# Editing a minibinder against glutathione S-transferase D4

The binder covers a mostly helical surface of glutathione S-transferase D4 from Thoracicalcarea, where leucines and aromatic rings form a hydrophobic patch bordered by acidic side chains. The 73-residue minibinder meets it mainly through its first two helices. All structures and outcomes here are model predictions, so experiments might show different effects on binding.

Target sequence: MQYLVAVYGRPAFDHLYPAADHQRRATIDRLLQFDLGTLNRAILDYFDPVIHRGSAPDEAKANVLKQSLDYLDRFLEESGGEFVVGHRLSLADLALLATVSRLEAFNYRTESYQRLHTWKTRLQQTLPYYQECNAEGMAMFKEMLEQKKH

Starting binder: MKKIKLSFEEAVRFLMIFFNKVKIKGLSYDSSLYFFNLLQEYDAEEALDLFEKKYGKDSKEFKIQKNILKKIF

Predicted complex (target, then binder):
């Protein structure tokens, strides 16, 4: 439960999004753009027609989602550590975890992305309040998809 | 009143709630990252005051960030 607090100490919040480490900050920013503009977009584009209109899965959208998950798996391979940016938890890990966790609501399996799966599973087991935040996020995400039927 | 910075556990909870709500509410990352930058330099009350000055008391941006911080405390 307190593992991440003991590892990072105070001020751990400043490590999540450092102002002074320009390279780390830039990497975090690129991953946040990837999270919103690529990964989250691919999930919505693939699942919205299937869930709300009963459409057959679109092969091109499925391939975009697979490619987006491949990119994340490669980012984790290239990170140099156990987090998406090196050896310390950052804002990018929290954002990407929230996005990837939504795939579980649709029974979309990610275990074949080995680095992603290891990273996701570790964070799900160690982050404080993960279960509470994940359940709330799933309910809100499903509501958003329902409202997009128009 | 004492200014209180977020603990690590509170910061993680805030960011988990934040990333779920931002994506769902369609709030841009630009305004949200600006608020997160304020939280690195100021306590939560001070950061909210500065954010309110930039975005306005009635803005969607301010209301969402204030609500998230209330969930932490």

Each step edits the running best binder, initially this starting design.

## 1. S7→T, N20→Q

With S7→T and N20→Q, the modelled interaction gets stronger, and both are kept. In a loop, T7 brushes target A12, where serine had no steady contact. In helix 1, Q20 still lies against target G137 but loses asparagine's hydrogen bond to the C133 backbone. These contacts do not clearly explain the gain.

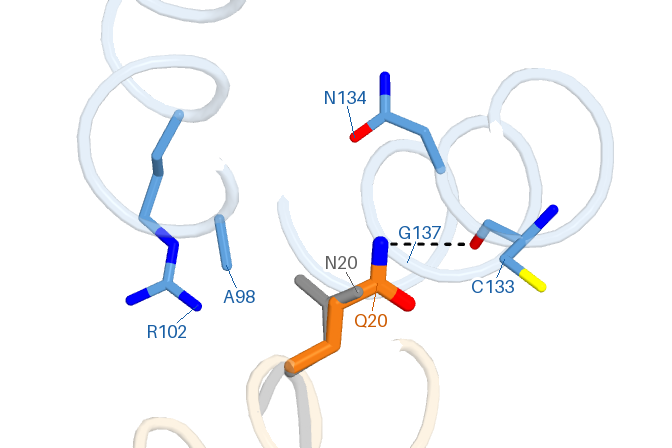
N20→Q near target C133, N134 and G137, with the old side chain gray, the new one orange and target residues blue. Here and below, any dashes link polar atoms that lie close in one sampled model; the text counts only contacts that most of the models share.

## 2. Q20→F, K23→E, I24→V, F36→D

The variant carrying Q20→F, K23→E, I24→V and F36→D is expected to be a weaker binder and is dropped. Its pose is uncertain. K23 had formed a salt bridge with target D35 and hydrogen bonds with A95 and T99, so glutamate probably brings repulsion. Aspartate also removes a ring that rested on target F13, Y17 and L91.

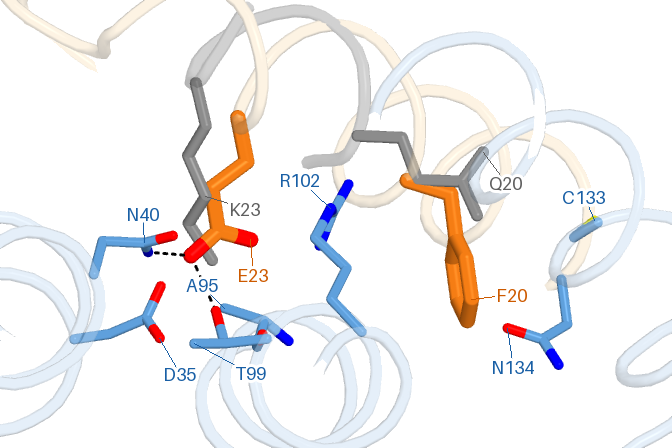
Q20→F and K23→E near target D35, T99 and C133.

## 3. M16→D, F19→D, I24→Y, Y29→N

M16→D, F19→D, I24→Y and Y29→N make the modelled interaction much weaker, leaving no reliable pose. In the running best, which stands, M16 meets target L127, Y130 and C133, while F19 sits among target L32, L91, L94 and A95. Burying carboxylates there is probably costly, though the other edits may contribute.

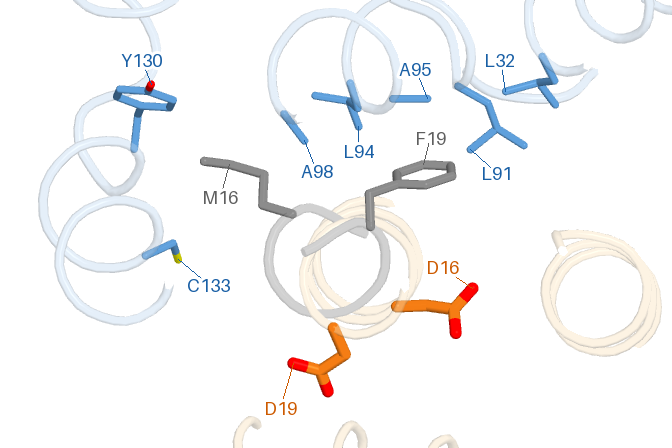
F19→D and M16→D laid onto the earlier pose, near target L91, L94 and Y130.

## 4. F8→L, R13→Y, F19→M, Y29→D

A much weaker binder is expected from F8→L, R13→Y, F19→M and Y29→D, so none is kept. The variant cannot be placed with confidence. Three contacting rings disappear, and aspartate replaces a tyrosine that hydrogen-bonded to target D35, possibly setting like charges together.

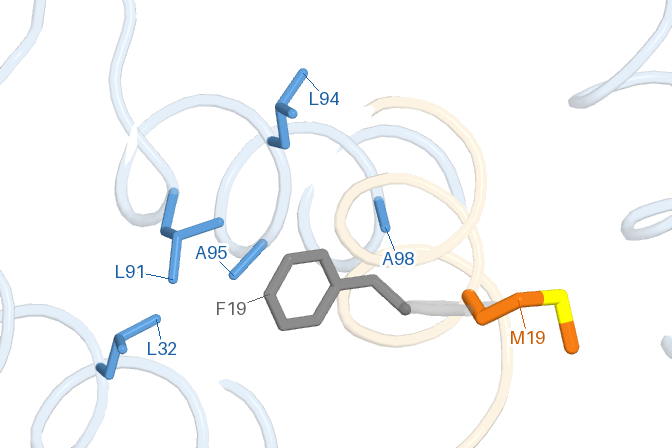
F19→M laid onto the earlier pose, near target L32, L91 and L94.

## 5. F36→M, Q40→D

After F36→M and Q40→D in helix 2, the modelled interaction gets stronger, and both carry forward. M36 retains only target F13 among the ring's partners. D40 trades a hydrogen bond to the target Y17 backbone for bonds to the backbone of A12, F13 and D14. Carboxylates suit the exposed amides at a helix's start, which may explain the gain.

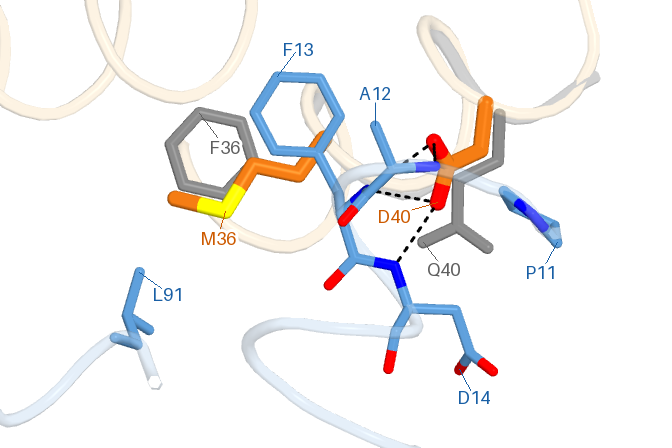
Q40→D and F36→M near target A12, F13 and D14, with the old binder laid onto the new pose.

## 6. F14→R, L39→F

F14→R with L39→F makes the modelled interaction much weaker, and the pair is discarded. Both original side chains leaned on target F13. Now R14 has no stable partner, F39 grazes target V5, A6 and R10, and the pose shifts. Binder L6 and A11 also leave F13, suggesting that enclosing this ring matters.

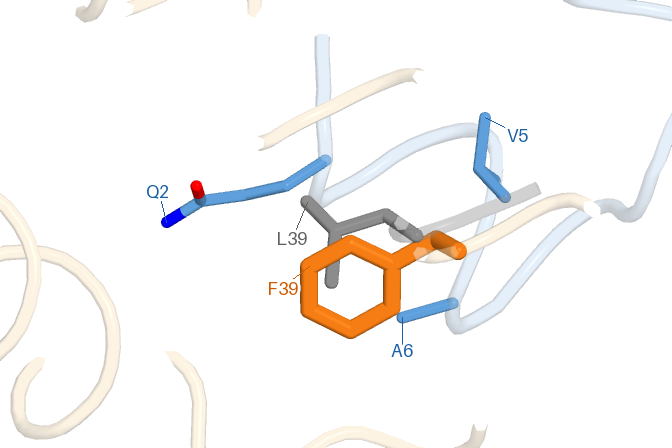
L39→F near target Q2, V5 and A6, with the old binder laid onto the new pose.

## 7. F8→Y, K25→Y

The design with F8→Y and K25→Y is expected to be a stronger binder and becomes the running best. Y8 keeps target L16 and exchanges M1, L4 and A12 for H15. At the far end of helix 1, Y25 reaches target M140, where lysine had no lasting contact. Binder A11 and V12 also gain packing. Either edit could be responsible.

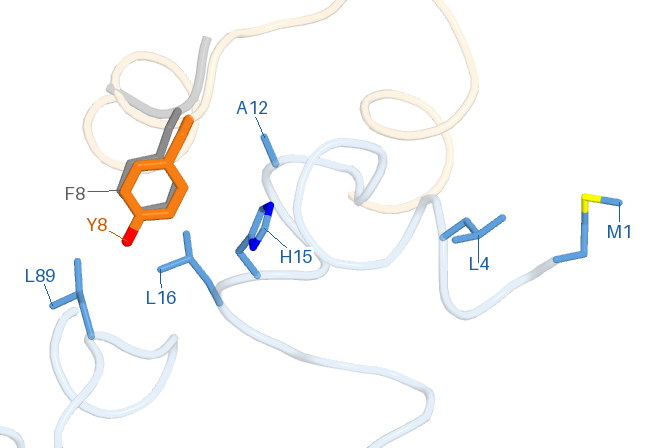
F8→Y near target A12, H15 and L16.

## 8. V12→A, I24→V

Under V12→A and I24→V, the modelled interaction gets much weaker, so neither stays. V12 had nestled among target L16, L89 and L94, whereas alanine meets Y129 instead. V24 exchanges several glancing contacts for target M144. Vacating the leucine cluster is a plausible cause.

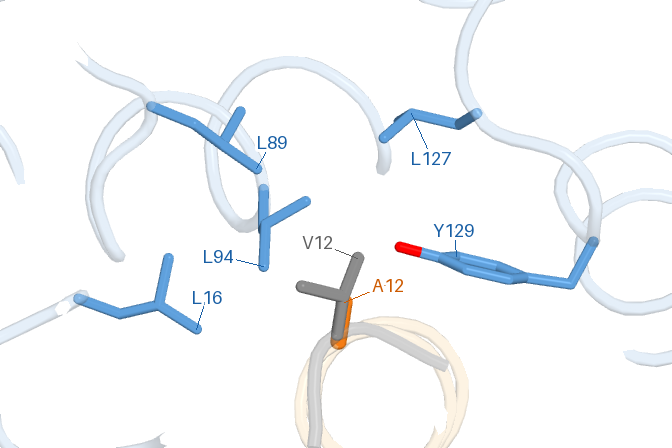
V12→A near target L16, L89, L94 and Y129.

## 9. A11→L, Q20→N

A11→L and Q20→N are expected to give a much weaker binder and are rejected. L11 adds target L16, but binder V12 loses that residue, and binder L6 and Y8 lose target F13 and H15 respectively. Leucine may be crowding its neighbours. N20 stays against target G137 without glutamine's hydrogen bond to its backbone.

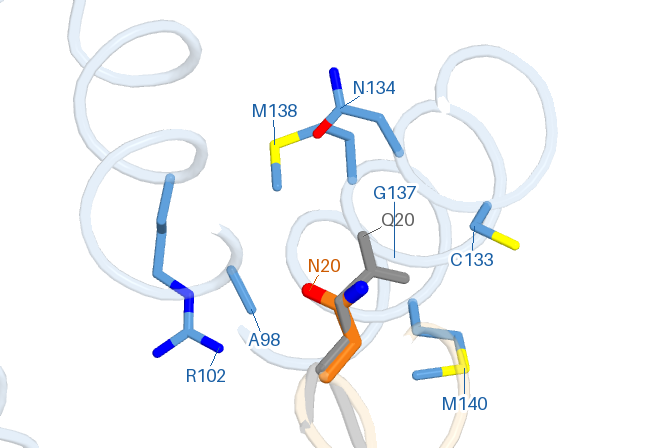
Q20→N near target C133, N134 and G137.

## 10. V12→Y, M16→V, F19→L, I24→F

Combining V12→Y, M16→V, F19→L and I24→F leaves the modelled interaction much weaker and the running best unchanged. No dependable pose emerges. Tyrosine may overfill the space by target L16, L89 and L94, while the smaller residues at binder positions 16 and 19 may leave gaps.

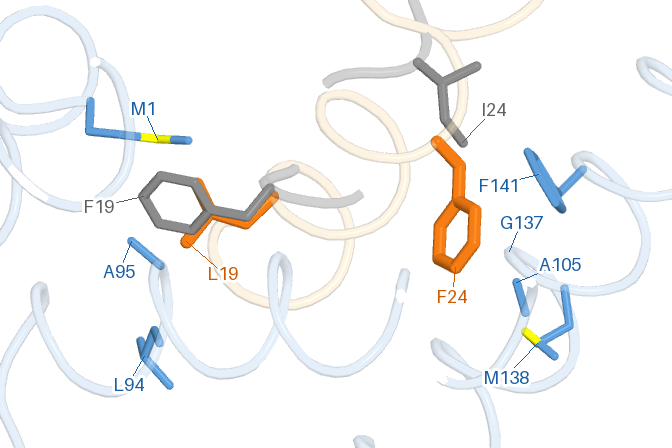
I24→F and F19→L near target L94, A95 and F141.

## 11. R13→K, L15→A, K21→R, V22→A

With R13→K, L15→A, K21→R and V22→A, the modelled interaction gets stronger, and all four are adopted. R21 forms a salt bridge with target E136 and rests on M140, which lysine only skimmed. That may outweigh A15's reduced contact with target F13, L91 and L94. K13 keeps arginine's partners, and position 22 remains off the interface.

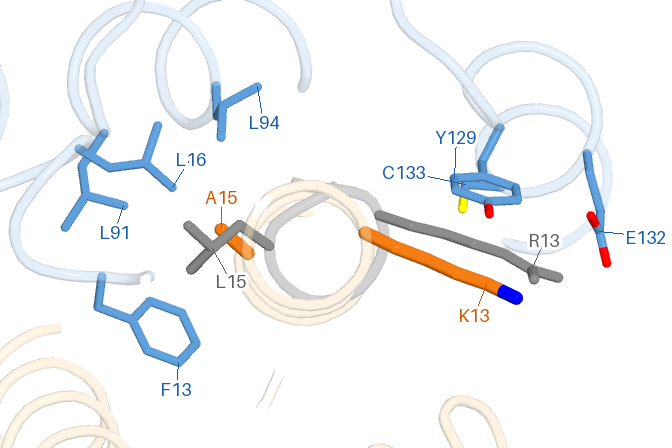
R13→K and L15→A near target L91, L94, Y129 and C133.

## 12. V12→I, L33→I

V12→I and L33→I leave the modelled interaction about the same and are not kept. I12 holds the same target leucines and adds P128, while I33 still meets target Y17. Both sites appear to tolerate a similar aliphatic side chain.

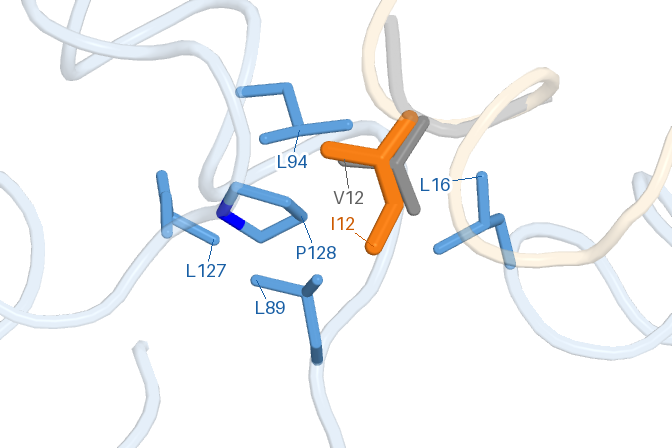
V12→I near target L16, L89, L94 and P128.

## 13. E9→L, A11→I

E9→L plus A11→I is expected to yield a weaker binder, so the running best stands. L9 gains target P128, but I11 loses target A12, and binder L6 and F14 come off target F13. As in step 9, bulk at position 11 may disturb nearby packing.

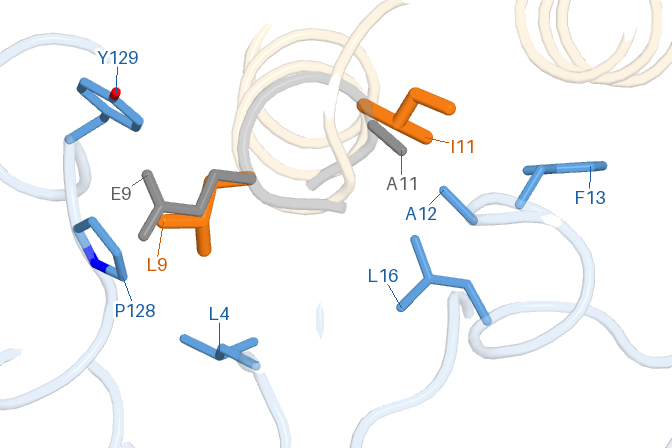
A11→I and E9→L near target A12, F13 and P128.

## 14. I17→L, L33→I

After I17→L and L33→I, the modelled interaction is essentially unchanged, and the pair is set aside. The new residues touch target C133 and Y17 respectively, as their isomers did, consistent with little change in chemistry.

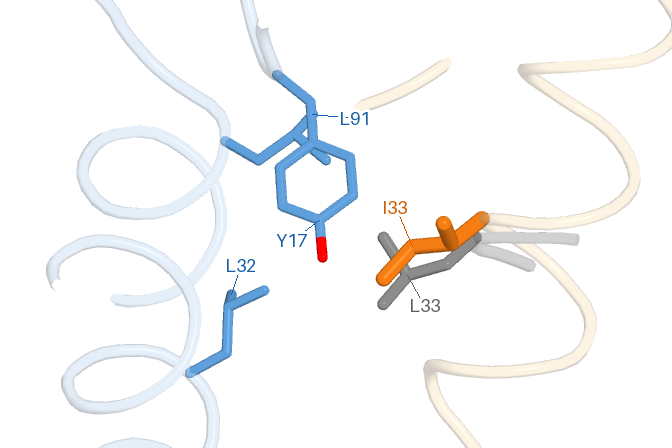
L33→I near target Y17, L32 and L91.

## 15. K13→R, Y29→K

With K13→R and Y29→K, the modelled interaction gets weaker, and both are dropped. R13 pairs with target E132, but K29 gives up tyrosine's packing against target L32 and L36 and its hydrogen bond to D35. Losing that ring seems the likelier cause.

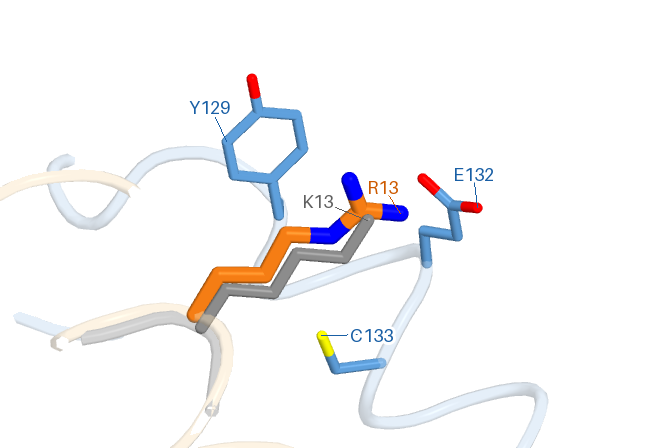
K13→R near target Y129, E132 and C133.

## 16. Y8→F, E9→A, L33→A, M36→R

Y8→F, E9→A, L33→A and M36→R are expected to produce a weaker binder and go no further. F8 retains target H15 and L16, and position 9 stays marginal. In helix 2, A33 loses target Y17 and R36 loses target L91, so thinner hydrophobic cover may account for the decline.

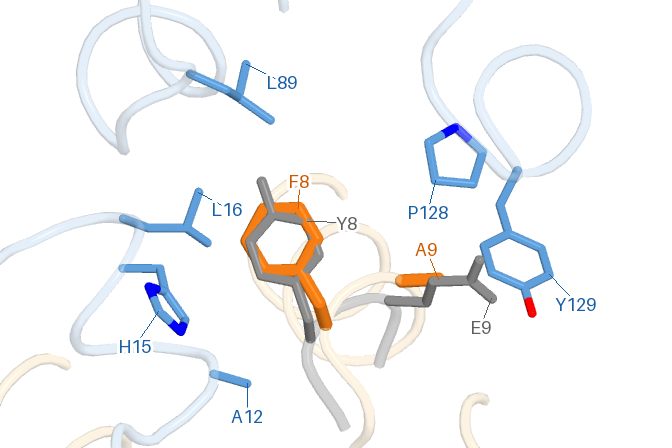
Y8→F and E9→A near target H15, L16 and Y129.

## 17. I4→G, E9→K, I17→L, E45→D

Following I4→G, E9→K, I17→L and E45→D, the modelled interaction gets stronger, and all are kept. K9 settles against target P128, where glutamate only brushed Y129, and binder K13 gains a salt bridge to target E132. L17 keeps target C133, while positions 4 and 45 remain without steady contacts. Positive charge may suit this acidic edge, but similar contacts appeared in step 12 without benefit.

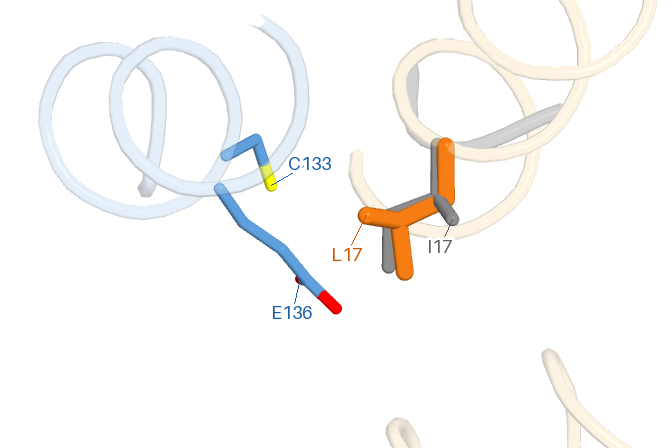
I17→L near target C133 and E136.

## What this target wants from a binder

The design from step 17 is the best overall and is expected to be a much stronger binder than the start.

Final binder: MKKGKLTYKEAVKFAMLFFQRAKIYGLSYDSSLYFMNLLDEYDADEALDLFEKKYGKDSKEFKIQKNILKKIF

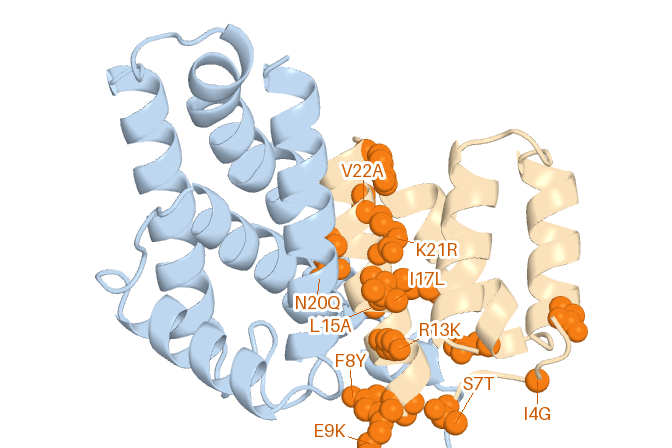
The final complex, with the target pale blue, the binder pale orange and side chains that differ from the start as orange spheres.

Because edits always came in groups, preferences at single positions are inferences. On helix 1, the predictions favor a fitted hydrophobic face: alanine at 11, valine or isoleucine at 12, methionine at 16 and phenylalanine at 19, flanked by tyrosines at 8 and 25. They also favor enclosing target F13 with binder L6, F14, M36 and L39, and placing leucine or isoleucine at 33 against target Y17.

Around this core, the favored polar pairings are binder K23 and Y29 with target D35, binder R21 with target E136, and binder D40 with the target backbone from A12 to D14.

The predictions argue against charges in place of the binder's packing residues at 14, 16, 19, 29 and 36, an acid at 23, extra bulk at 11 or 39, and a much smaller or larger side chain at 12.